# Shaping a minibinder against copper resistance protein C

The binder covers a patch of strands and loops on copper resistance protein C from Pseudomonadota, where acidic and basic side chains lie beside hydrophobic ones and exposed backbone. Every structure and outcome here is computed, and none comes from a binding measurement.

Target sequence: MPIIAGRALRLSLFLAGCLTSAGAFAHAHLQQPLPAAGSEVEASPQALTLNFSEGIETQFSGVTLTGPQQKTITLGKPVRSDSNKAQLTVPVEQALTPGEYTVDWHVVSVDGHKTKGQYTFTVK

Starting binder, 80 residues with three helices: QELDLSADEAVALGDIWMRRIDRKVRRARRPSERLRMLQRAFRRLFREFRRLYRRGELSDRIRRELFEQLRQIWEAVRAQ

At the start, the binder's opening loop pairs with the backbone of target Lys114 and Lys116. Its first helix lies against target Glu57, Phe60 and Gly112, while the other two reach target Leu11, Phe14 and their neighbours. Each mutant is made from, and compared with, the baseline, meaning the best design so far. All changes are in the binder, and target residues are marked as such.

## Leucine in place of Glu9, phenylalanine in place of Leu13, methionine in place of Leu35

Q: How does a mutant with a more hydrophobic first helix fare?

A: It ranks far lower. Glu9 forms a salt bridge with target Lys114, Leu13 rests against target Phe60 and Gly112, and Leu35 only grazes the target. The mutant cannot be placed reliably, so lost charge pairing and crowding are only possible explanations.

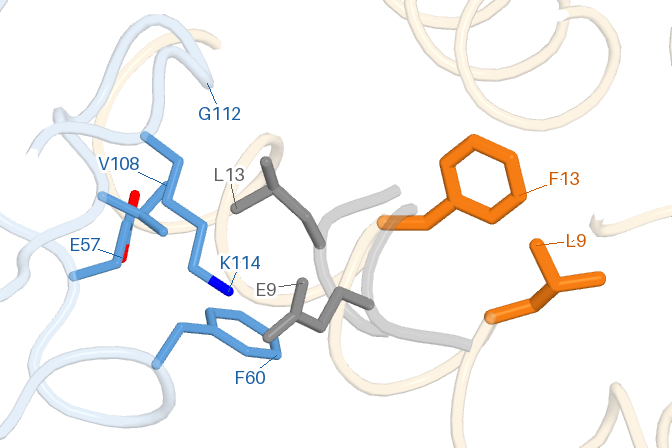
Leucine in place of Glu9 and phenylalanine in place of Leu13, overlaid on the earlier pose, with old side chains gray, new ones orange and target Glu57, Phe60, Val108, Gly112 and Lys114 blue. The close-ups each come from a single predicted structure, whose polar contacts are dashed; the text goes by what most predictions agree on, which may be fewer bonds.

## Methionine in place of Leu3, tyrosine in place of Trp74, isoleucine in place of Glu75

Q: What follows from changing the opening loop and third helix together?

A: This is predicted to strengthen binding greatly, and the mutant becomes the baseline. Met3 keeps leucine's contacts, while Tyr74 gives up target Leu11 and Leu15. The binder shifts, Ile75 settles against target Asp111, and Arg71 hydrogen-bonds to the backbone of target Asp111 and Gly112. Removing a negative charge may let the helix approach that acidic loop, though no change is tested alone.

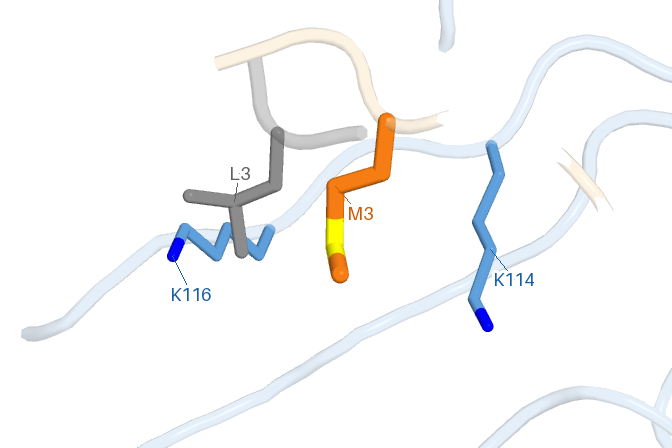
Methionine in place of Leu3, beside target Lys114 and Lys116.

## Asparagine in place of Arg44, tryptophan in place of Leu45, alanine in place of Arg71

Q: What happens when two arginines go and a bulky ring arrives?

A: By the model, the mutant is far less likely to bind. Positions 44 and 45 contribute little contact before or after. Ala71 loses arginine's hydrogen bonds and its packing against target Asp111 and His113, plausibly the main cost, and the binder shifts.

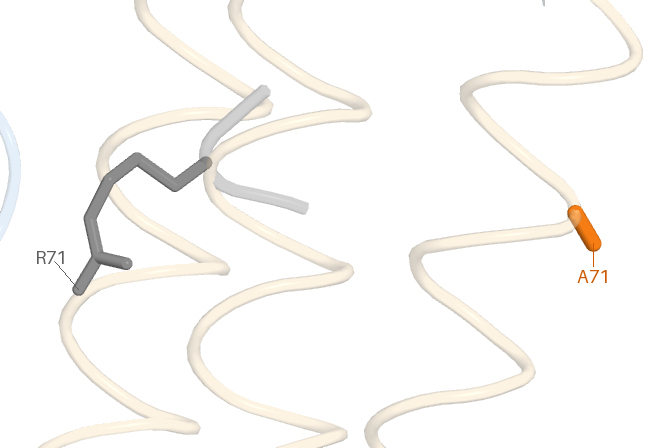
Alanine in place of Arg71, with the old binder overlaid on the new pose.

## Histidine in place of Arg20, tryptophan in place of Leu45, threonine in place of Glu48

Q: Where do these changes to the first two helices leave the design?

A: It ranks far below the baseline. Arg20 forms a salt bridge with target Glu57, which the shorter, mostly neutral histidine hardly reaches. Trp45 and Thr48 make no lasting contact. The binder moves and Arg71 loses its backbone hydrogen bonds, suggesting that the bridge helps position the whole interface.

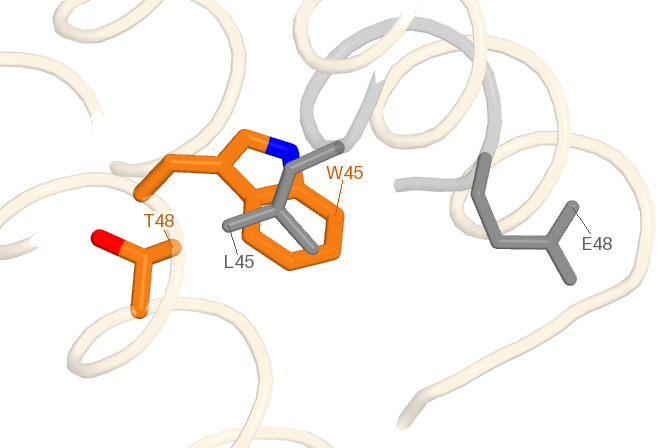
Threonine in place of Glu48 and tryptophan in place of Leu45, with the old binder overlaid on the new pose.

## Histidine in place of Arg20, isoleucine in place of Leu45, leucine in place of Arg78

Q: How does His20 fare in different company?

A: The combination is predicted to impair binding severely. Leu78 finds target Leu11 and Ile45 stays off the interface, but the bridge to target Glu57 and the Arg71 hydrogen bonds again vanish together.

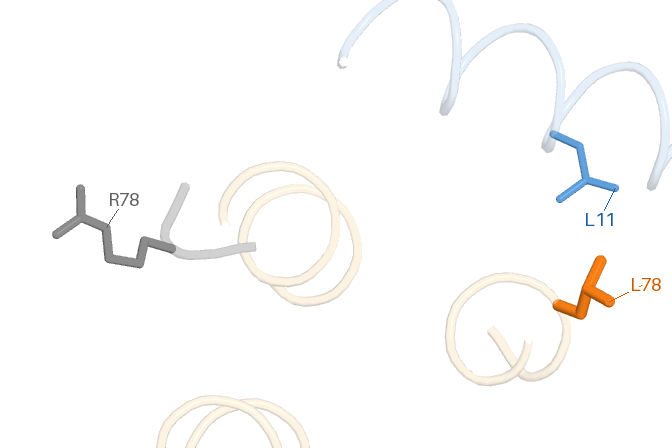
Leucine in place of Arg78 near target Leu11, with the old binder overlaid on the new pose.

## Aspartate in place of Met3, methionine in place of Arg44, leucine in place of Arg71

Q: What comes of adding an acid and removing two positive charges?

A: Predicted binding weakens sharply. In the baseline, Met3 lies against target Lys114 and Lys116, and Arg71 donates hydrogen bonds that a leucine side chain cannot. No dependable pose emerges to separate the effects.

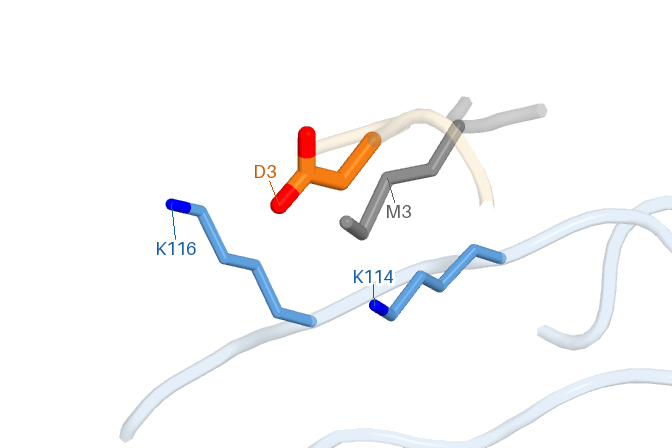
Aspartate in place of Met3, with target Lys114 and Lys116.

## Tryptophan in place of Met3, threonine in place of Arg71, tyrosine in place of Arg78

Q: Do two aromatic rings and a threonine suit these positions?

A: The mutant ranks far lower, and its placement is uncertain. Threonine is polar but probably too short to reach the target backbone as Arg71 does. Either ring could also contribute.

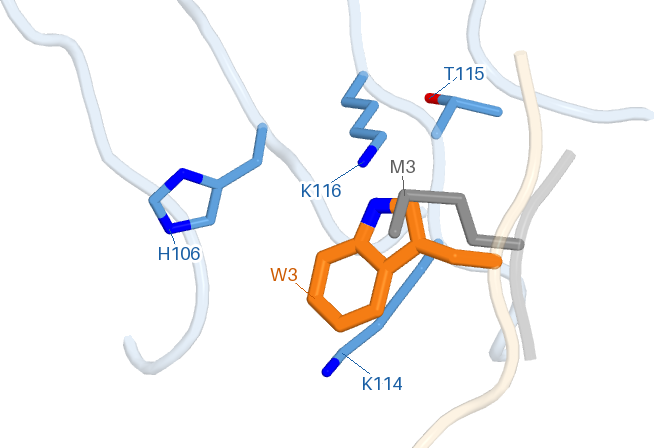
Tryptophan in place of Met3, with target His106, Lys114, Thr115 and Lys116.

## Leucine in place of Ile16, glycine in place of Arg29, tryptophan in place of Tyr74

Q: What happens when tryptophan returns alongside two other changes?

A: The trio is predicted to improve binding and is carried forward as the baseline. Tyr74 only brushes target Val110, whereas Trp74 hydrogen-bonds to its backbone, a plausible source of the gain. Leu16 touches target Phe60 more lightly than isoleucine does, and Gly29 sits in a loop off the interface. Their separate effects are unknown.

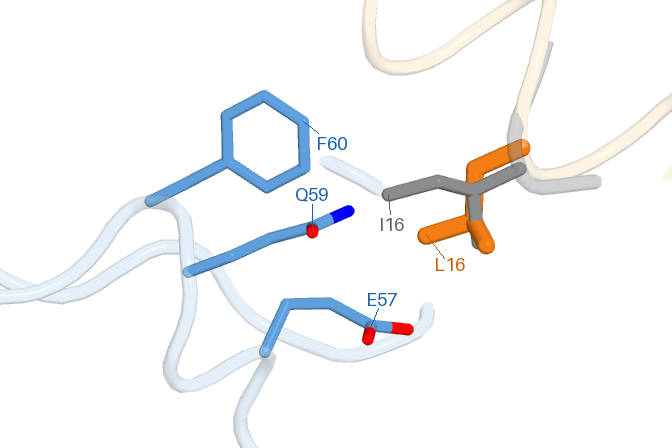
Leucine in place of Ile16, near target Glu57, Gln59 and Phe60.

## Glutamine in place of Arg44, histidine in place of Arg71, threonine in place of Ile75

Q: How do smaller polar side chains perform on the second and third helices?

A: Binding becomes much less likely, by the model. His71 keeps the backbone hydrogen bond to target Asp111 but not to target Gly112, and Thr75 loses isoleucine's packing. New contacts, Gln44 with target Leu11 and His71 with target Phe25, apparently cannot compensate.

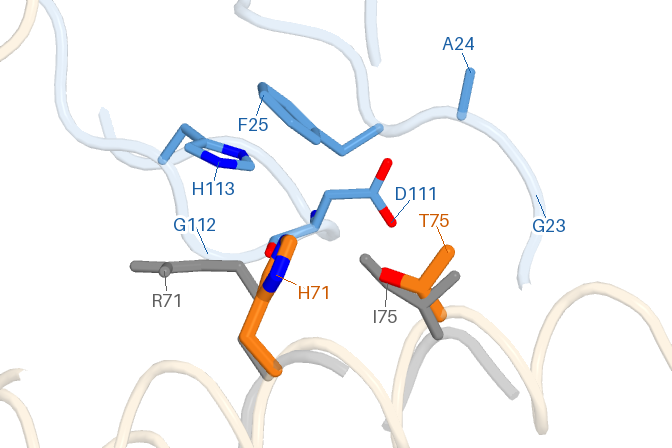
Histidine in place of Arg71 and threonine in place of Ile75, with target Phe25, Asp111, Gly112 and His113.

## Tyrosine in place of Arg20, tryptophan in place of Arg44, methionine in place of Arg51

Q: What is the effect of trading three arginines for large neutral residues?

A: The design ranks far lower and has no trustworthy pose. Of the three arginines, only Arg20 steadily contacts the target, so losing its bridge to target Glu57 is a reasonable suspect.

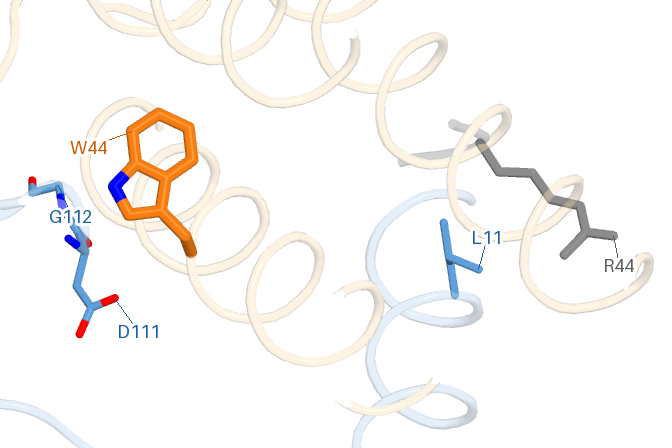
Tryptophan in place of Arg44, overlaid on the earlier pose, with target Leu11, Asp111 and Gly112.

## Lysine in place of Arg20, aspartate in place of Glu48, asparagine in place of Arg78

Q: Two changes preserve charge and one removes it, so what is the net result?

A: They are predicted to weaken binding. Lys20 retains the bridge to target Glu57, and Asp48 meets target Ile4. Baseline Arg78, however, lies against target Val110 and pairs with target Asp111. Asn78 does neither, which may explain the decline.

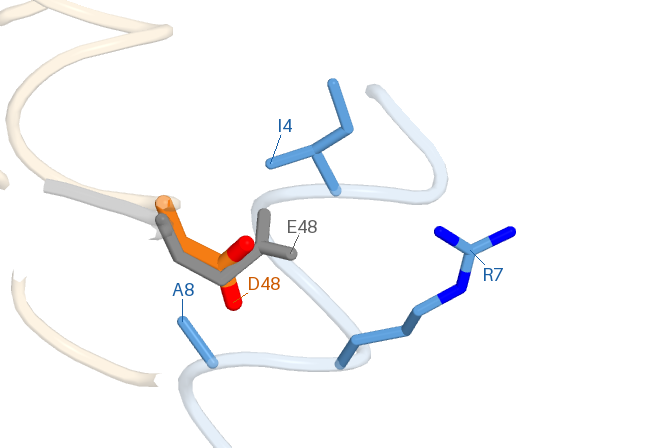
Aspartate in place of Glu48, near target Ile4, Arg7 and Ala8.

## Lysine in place of Glu2, glutamate in place of Leu52, tyrosine in place of Arg55

Q: Does rearranging charge on the opening loop and second helix matter?

A: The ranking is essentially unchanged, and the baseline stays. Lys2 still leans on target His27 without glutamate's hydrogen bond, Glu52 reaches target Ile4, and Tyr55 makes no lasting contact. That hydrogen bond may be dispensable, or offset by new packing.

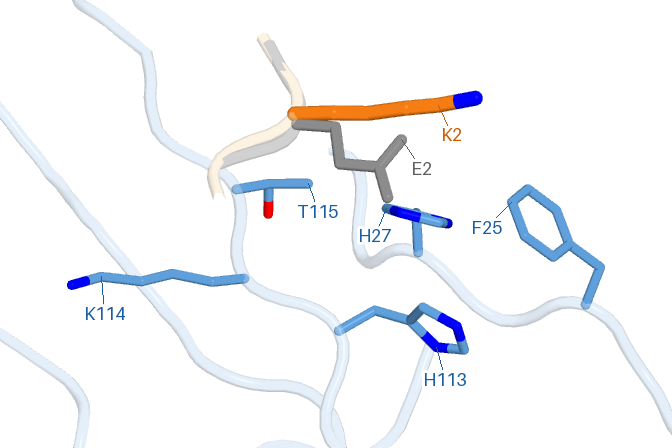
Lysine in place of Glu2, with target Phe25, His27 and His113.

## Tryptophan in place of Leu13, asparagine in place of Leu16, valine in place of Ala41

Q: How does the design respond when its hydrophobic side chains are reshaped?

A: It ranks far lower. Leu13 rests on target Phe60, while Trp13 also reaches target Glu57, Gln59, Val108 and Gly112. Asn16 loses its light contacts, Val41 grazes target Leu11, and the binder shifts. The large ring may displace the helix, so touching more residues need not mean fitting better.

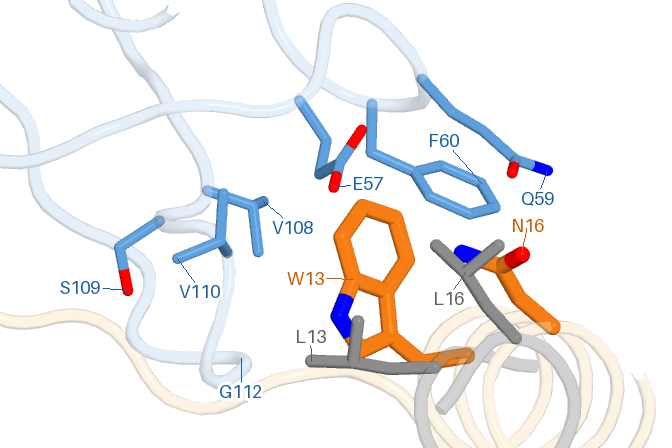
Tryptophan in place of Leu13 and asparagine in place of Leu16, with target Glu57, Gln59, Phe60, Val108 and Gly112.

## Leucine in place of Met3, threonine in place of Leu16, glutamate in place of Ile75

Q: What happens when two starting residues return along with a threonine?

A: The mutant is less likely to bind, by the model. Leu3 preserves methionine's contacts, and Thr16 skims target Gln59. Glu75 brings negative charge beside target Asp111, which loses its salt bridge with Arg78, so repulsion is a likely contributor.

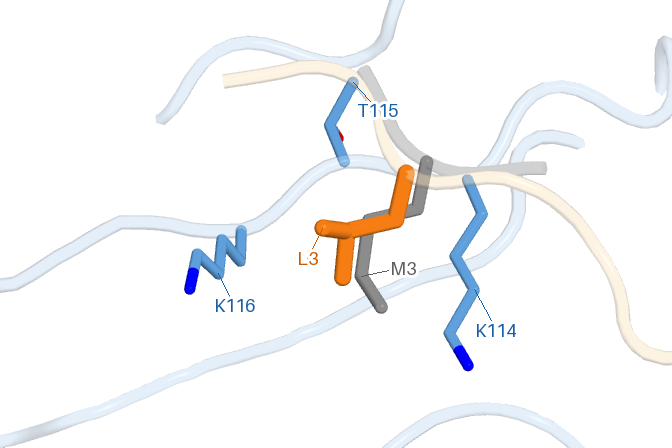
Leucine in place of Met3, beside target Lys114, Thr115 and Lys116.

## Valine in place of Ala12, leucine in place of Glu48, asparagine in place of Gln69

Q: What does one change in each helix do?

A: Together they are predicted to impair binding greatly. Positions 48 and 69 remain off the interface. Val12 touches target Phe60 as alanine does, but the binder shifts and Arg71 lets go of target Asp111. Valine's branching may be too bulky here.

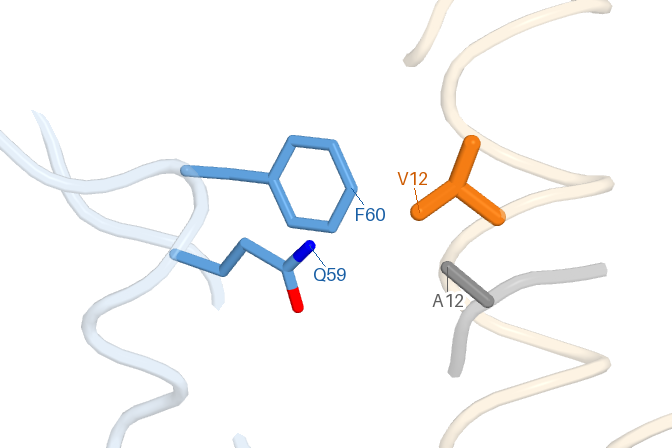
Valine in place of Ala12, near target Gln59 and Phe60.

## Glutamate in place of Met3, leucine in place of Arg44, glutamate in place of Ile75

Q: How does this more acidic binder compare?

A: It ranks lower. Glu3 keeps the backbone pairing and adds salt bridges to target Lys114 and Lys116, while Leu44 has no stable contact. Glu75 again sits near target Asp111 and the Arg78 bridge disappears, which may outweigh those additions.

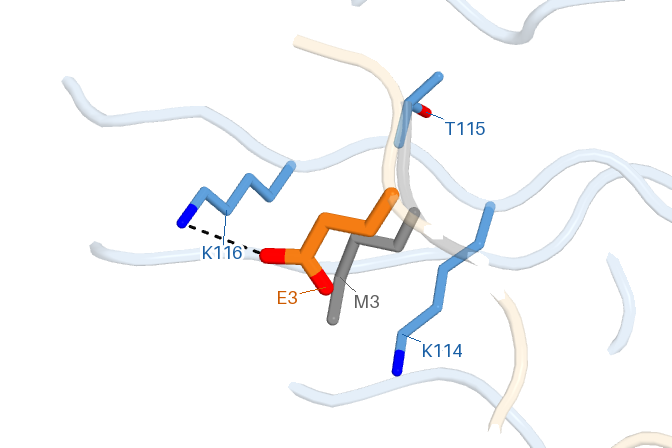
Glutamate in place of Met3, beside target Lys114, Thr115 and Lys116.

## What this target wants from a binder

The best design ranks far higher than the start and has a confidently predicted interface. It carries methionine in place of Leu3, leucine in place of Ile16, glycine in place of Arg29 and isoleucine in place of Glu75.

Final sequence: QEMDLSADEAVALGDLWMRRIDRKVRRAGRPSERLRMLQRAFRRLFREFRRLYRRGELSDRIRRELFEQLRQIWIAVRAQ

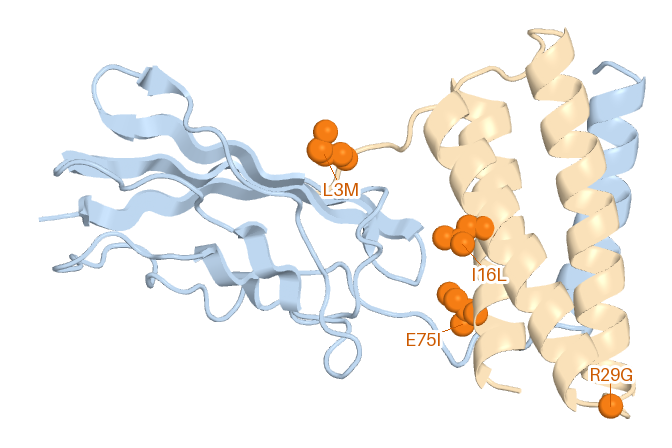
The final complex, with the target pale blue, the binder pale orange and side chains that differ from the start as orange spheres.

The predictions favor an opening loop whose residues 1 and 3 pair with the backbone of target Lys116 and Lys114, with methionine or leucine making the same contacts at position 3. On the first helix, they favor compact Ala12 and aliphatic Leu13 against target Phe60, flanked by salt bridges from Glu9 to target Lys114 and from Arg20 to target Glu57.

On the third helix, they favor side chains that surround target Val110, Asp111 and Gly112. Arg71 and Trp74 donate hydrogen bonds to the backbone, uncharged Ile75 supplies packing, and Arg78 pairs with the aspartate.

Mutants rank lower when they replace Arg20, Arg71 or Arg78, enlarge position 12 or 13, or put glutamate at position 75. These are the changes to avoid, although each appears only in combination, so its individual cost remains an inference.